# Mutations in a minibinder for orotidine 5'-phosphate decarboxylase

The target is orotidine 5'-phosphate decarboxylase from Bacillota, an enzyme of pyrimidine biosynthesis. The site is a mostly helical surface where nonpolar side chains lie among charged ones.

Target sequence: MENITNRLIVALDVPTTEQAISVVDSLGELVQYYKVGMEAFYGMGHAVLAQIAGRGKKTFLDLKLHDIPTTVARTVTTLCQFSPAFLTLHAAGGSKMIKAAIGAADEWAGKTNRPRPKLLAITVLTSIGERDWVEIGYQSPIRESVLRMSVMCKEEGLDGVVASPREAGAIRALCGPDFLIVTPGIRLLPDEQGDQMRTATPAQALKVGANYLVVGRPILSADNPREVAASIINDMKPAEQEATI

Starting binder, 71 residues: SEEREDDELYLRVAVGQLERFLRYKAPEPGGRFSREFIERAKRIADKMERKRVSARLVRRLRELIARAAAL

All structures and binding outcomes here are computational predictions, and none comes from an assay. Each variant is made from, and compared with, the parent sequence, meaning the best design so far. Residues numbered above 100 belong to the target.

## L9H

Leu9, in the binder's first helix, rests against the target's Arg143, Glu144 and Leu147. What does histidine do here?

Predicted affinity falls. The variant has no reliable modelled pose, but a polar ring is probably a poor substitute for leucine beside Leu147.

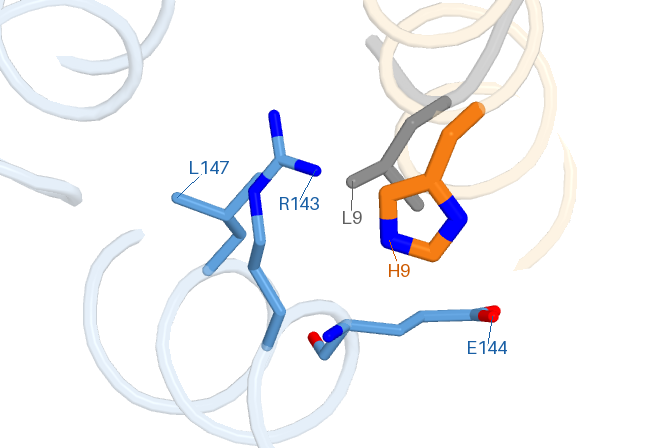
L9H overlaid on the parent's pose, with the old side chain gray, the new one orange and target Arg143, Glu144 and Leu147 blue. Each close-up shows one of several predicted models, with close polar atoms joined by dashes; only those that persist from model to model count as bonds in the text.

## R12G

Arg12, in the same helix, only grazes the target's Glu144. What follows from removing its side chain?

Glycine lowers predicted affinity and leaves the binder's placement uncertain. It may destabilize the helix, and it gives up any attraction to Glu144.

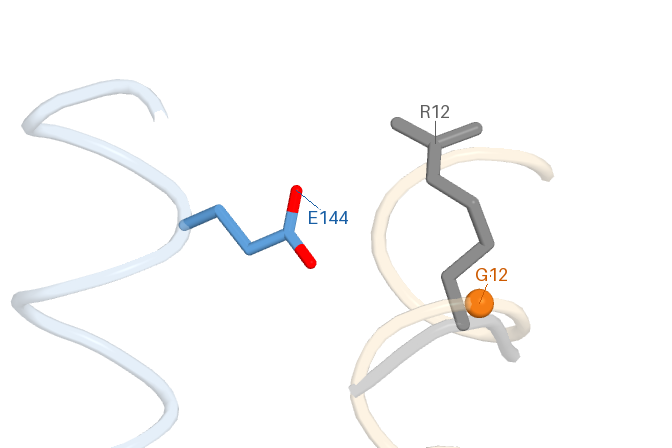
R12G overlaid on the parent's pose, beside target Glu144.

## R20Q

Further along the first helix, Arg20 sits near the target's Arg148, another positive charge. How does neutral glutamine compare?

Predicted affinity is about the same, so the parent sequence stays. Gln20 makes no lasting target contact, and the repulsion it removes apparently costs little.

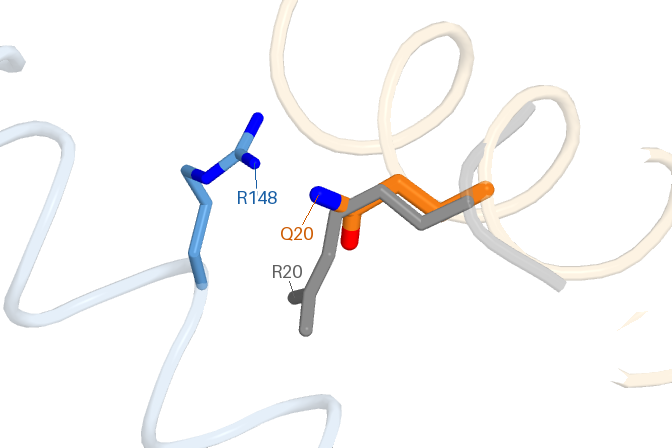
R20Q near target Arg148.

## Q17V

Gln17, in the first helix, lies against the target's Val151. What happens with valine?

Predicted affinity rises, and Q17V joins the parent sequence. Val17 still meets Val151, and a nonpolar side chain probably suits that neighbor better than an amide does. Elsewhere, binder Val13 gains contact with Glu144, while binder Tyr10 loses contact with Leu147.

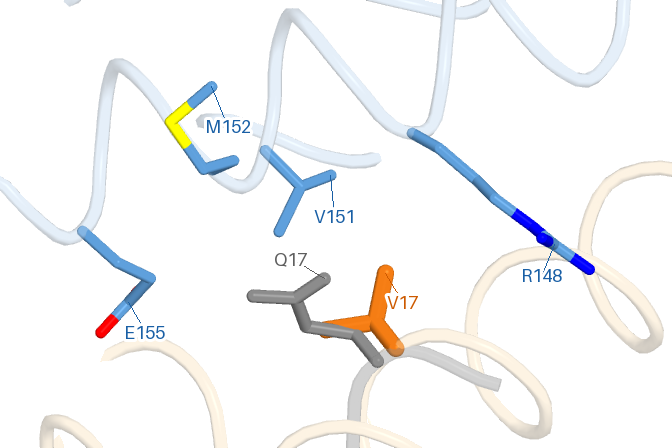
Q17V with target Arg148, Val151, Met152 and Glu155.

## F33Y

Phe33, in the binder's loop, leans on the target's Glu155. What is the effect of adding a hydroxyl?

The mutation reduces predicted affinity. Tyr33 keeps the contact, and binder Arg40 even gains a salt bridge to Glu155, so the contacts do not explain the loss.

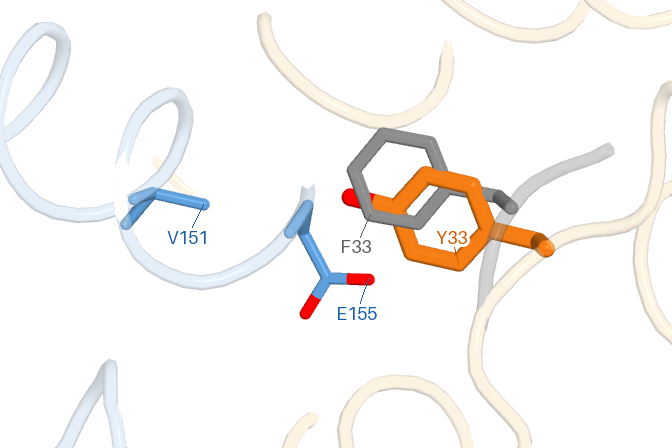
F33Y beside target Val151 and Glu155.

## L9F, R20D, F33Y and S34H

Binder Leu9 contacts Arg143, Glu144 and Leu147, and Arg20 lies near Arg148. In the loop, Phe33 touches Glu155, and Ser34 hydrogen-bonds to it through both backbone and side chain. How do these mutations fare together?

Predicted affinity falls sharply, and no dependable pose emerges. F33Y is unfavorable alone, and crowding at position 9 or loss of the serine's hydroxyl could add to the cost, but their shares cannot be separated.

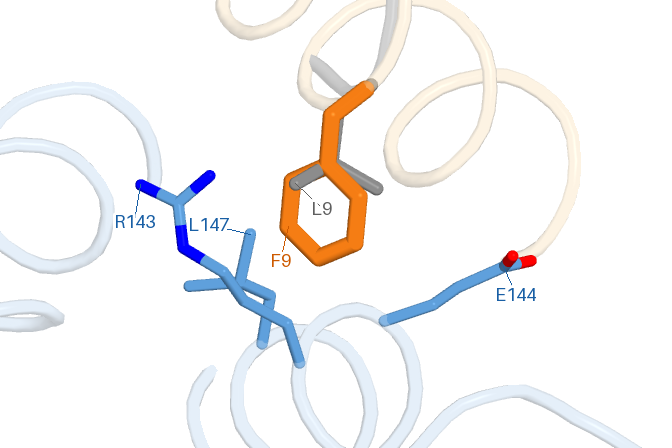
L9F overlaid on the parent's pose, with target Arg143, Glu144 and Leu147.

## R12Y

In the current parent's model, binder Arg12 forms a salt bridge with Glu144. What does tyrosine make of this position?

Predicted affinity drops. Tyr12 lies against Glu144 without pairing with its charge, and binder Glu2 picks up a contact with Met197. Together with R12G, this suggests that the positive charge is useful.

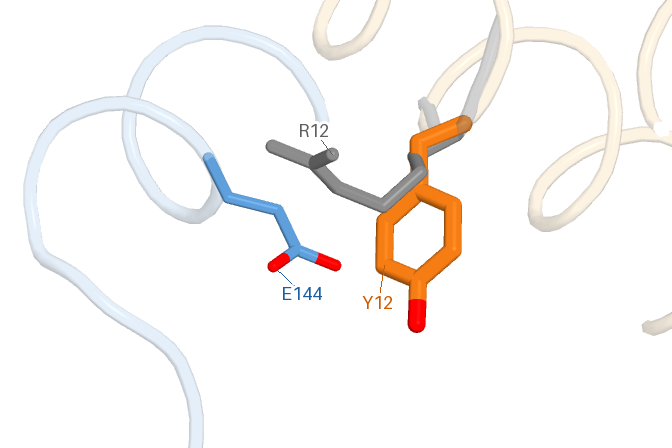
R12Y beside target Glu144.

## Y10I

Tyr10, in the first helix, contacts the target's Ala170. How does a smaller, branched side chain compare?

Predicted affinity rises greatly, and Y10I is carried forward alongside Q17V. Ile10 reaches both Ala170 and Leu174, and binder Asp6 gains a salt bridge to Arg166. Isoleucine seems to fit this nonpolar patch better than a ring, perhaps letting the helix settle more favorably.

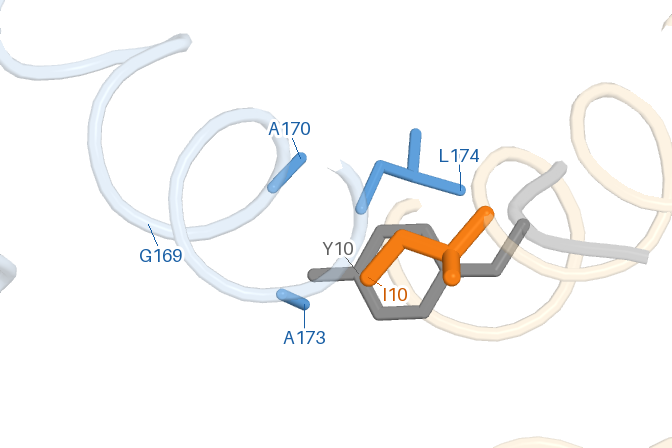
Y10I with target Gly169, Ala170, Ala173 and Leu174.

## L9Y

Binder Leu9 still nestles against Arg143, Glu144 and Leu147. What happens when it becomes tyrosine?

The result is a fall in predicted affinity. Tyr9 keeps Arg143 and Glu144 but loses Leu147. Elsewhere in the binder, Ser34 loses a hydrogen bond to Glu155, while Ile44 gains contact with Leu174. As with histidine, a ring seems to match this spot less well than leucine.

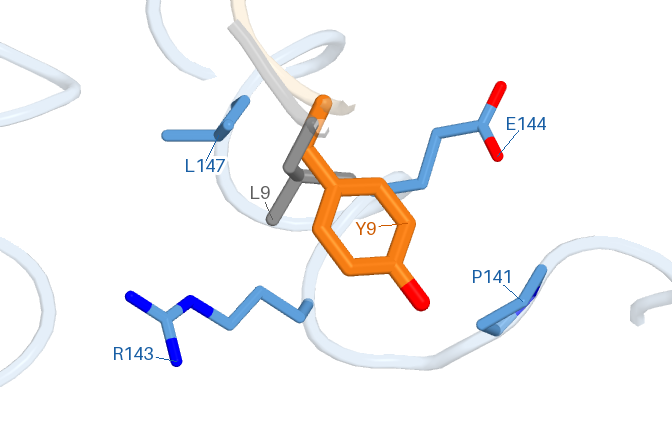
L9Y among target Pro141, Arg143, Glu144 and Leu147.

## I44L

Ile44, in the binder's second helix, just brushes Ala173 and Leu174. Does the branching of its side chain matter?

Predicted affinity hardly moves, and the parent sequence keeps isoleucine. Leu44 touches the same residues just as lightly, suggesting a peripheral position. Binder Asp6 loses its bridge to Arg166, so that bridge alone is unlikely to explain the benefit of Y10I.

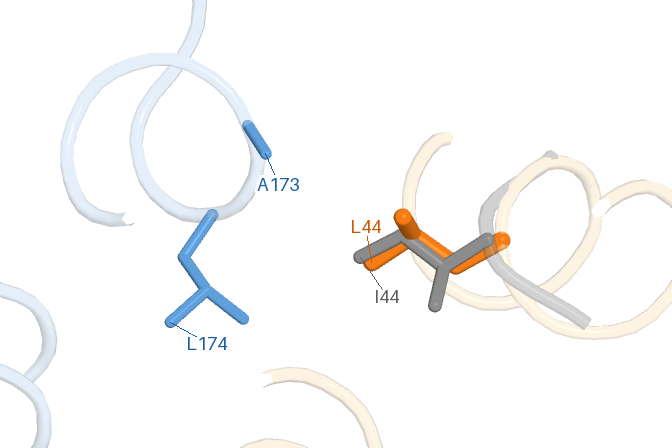
I44L near target Ala173 and Leu174.

## E2I, I10W, F33H and I44L

Near the binder's N-terminus, Glu2 lies against Arg166 and forms a salt bridge with it. Ile10 contacts Ala170 and Leu174, Phe33 meets Glu155, and Ile44 skims Ala173 and Leu174. What comes of changing all four?

Predicted affinity falls steeply. Ile2 has no stable target contact, and Trp10 spreads over Gly169, Ala170 and Ala173 but misses Leu174. His33 stays on Glu155, and Leu44 grazes Leu174. Binder Arg40 gains a bridge to Glu155 as Asp6 loses its bridge to Arg166. Replacing Ile10 is a plausible cause, though this variant does not isolate it.

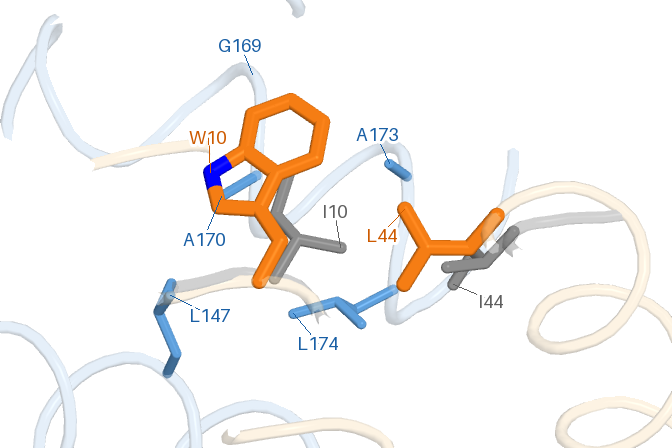
I10W and I44L with target Leu147, Gly169, Ala170, Ala173 and Leu174.

## D6R, I10Y, R20N and S34E

Asp6, in the first helix, pairs with the target's Arg143 and Arg166, and Ile10 sits on Ala170 and Leu174. Arg20 neighbors Arg148, while Ser34 hydrogen-bonds to Glu155. How does this combination perform?

There is a large fall in predicted affinity. Arg6 loses both salt bridges, and Glu34 puts a negative charge beside Glu155 in place of the hydrogen bonds. Tyr10 contacts Ala170 and hydrogen-bonds to its backbone but leaves Leu174. Asn20 brushes Arg148, and binder Lys25 loses its bridge to Glu156. Mismatched charges and the returning ring may all contribute.

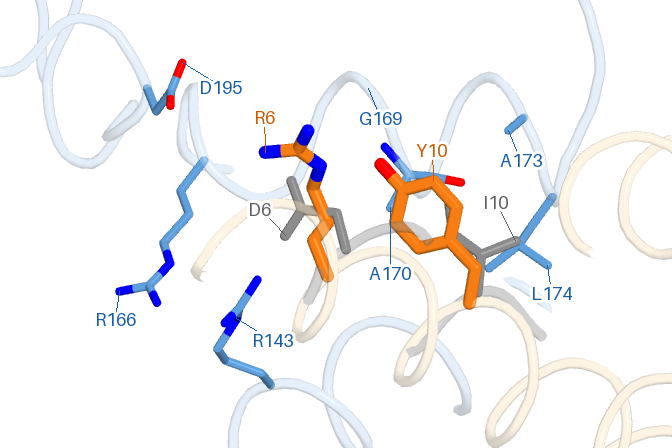
I10Y and D6R with nearby target residues, including Arg143, Arg166, Ala170 and Leu174.

## I10F

Binder Ile10 spans Ala170 and Leu174. How does phenylalanine, also nonpolar, compare?

Predicted affinity falls by a wide margin. Phe10 touches Ala170 and Ala173 but not Leu174. Binder Asp6 loses its Arg166 bridge, and Arg40 loses both its hydrogen bond to the Leu174 backbone and its contact with Cys175. Every aromatic residue tried here misses Leu174, suggesting that shape matters beyond hydrophobicity.

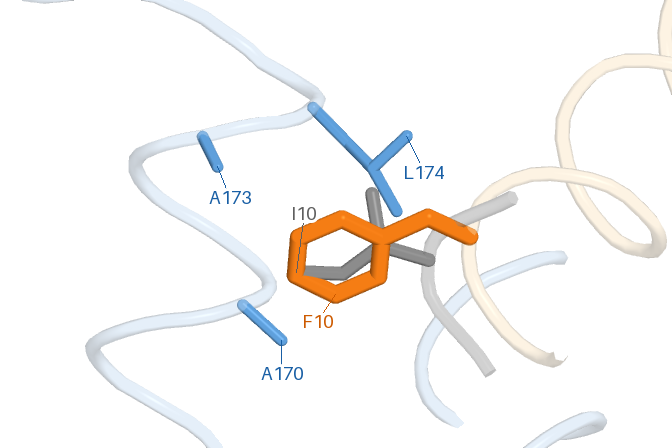
I10F with target Ala170, Ala173 and Leu174.

## I44E

Binder Ile44 makes only glancing contact with Ala173 and Leu174. What does a negative charge do here?

Predicted affinity holds roughly steady, and the mutation is not kept. Glu44 just reaches Ala173, consistent with a position that contributes little to the interface.

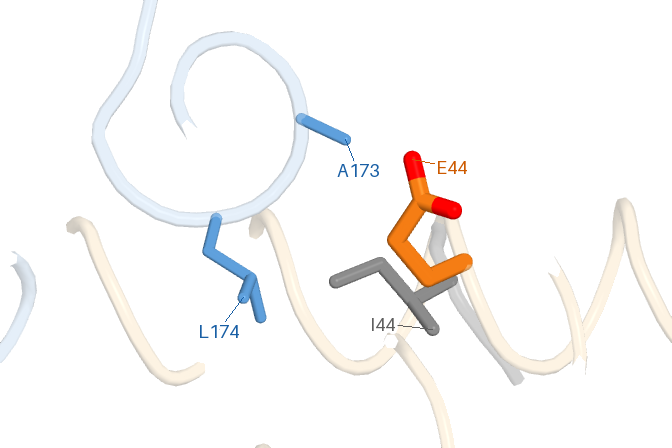
I44E near target Ala173 and Leu174.

## A14L, V17Y, R20H and F33V

Along the first helix, Ala14 scarcely reaches Leu174, Val17 contacts Val151, and Arg20 sits near Arg148. In the loop, Phe33 rests on Glu155. What is the combined effect of these mutations?

Predicted affinity rises, and all four are kept. Leu14 now presses against Leu174, and Tyr17 extends across Val151, Met152 and Glu155. His20 only brushes Arg148, as Val33 does Glu155. Binder Gly16 gains a backbone hydrogen bond to Arg148, and Phe37 gains contact with Glu155. Fuller packing at positions 14 and 17 is a likely explanation, but no single mutation can be credited.

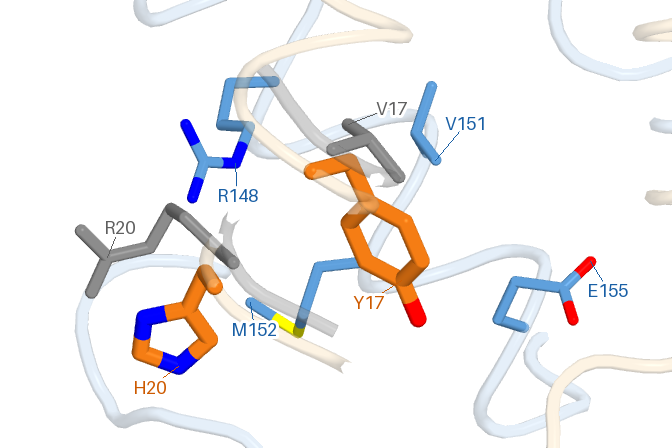
V17Y and R20H with target Arg148, Val151, Met152 and Glu155.

## The design with Y10I, A14L, Q17Y, R20H and F33V

This last variant is the best overall, with predicted affinity far above the start and a confidently modelled interface.

Final sequence: SEEREDDELILRVLVGYLEHFLRYKAPEPGGRVSREFIERAKRIADKMERKRVSARLVRRLRELIARAAAL

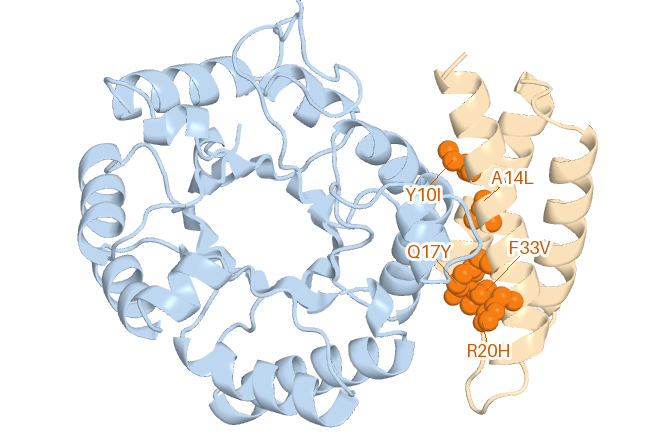
The final complex, with the target pale blue, the binder pale orange and side chains that differ from the start as orange spheres.

## What this target wants from a binder

The predictions favor an aliphatic face on the binder's first helix, laid over the target's Leu147, Ala170 and Leu174. Isoleucine at position 10 has the strongest support, followed by leucine at 9, with Val13 and Leu14 completing the face. Position 17 appears to prefer a side chain offering nonpolar surface to Val151: valine helps alone, and tyrosine belongs to the best combination.

Around this core, the favored design pairs binder Asp6 with Arg143, Arg12 with Glu144, Lys25 with Glu156 and Glu36 with Lys154. Binder Ser34 hydrogen-bonds to Glu155, Phe37 covers Val151 and Glu155, and Arg40 holds the backbone of Leu174. Of these binder residues, only Arg12 is tested by single mutations.

The predictions argue against rings at positions 9 and 10, loss of Arg12, and tyrosine at 33. With less certainty, they also disfavor a positive charge at 6 and a negative one at 34. Positions 20 and 44 tolerate the single mutations tried and seem to offer the most freedom.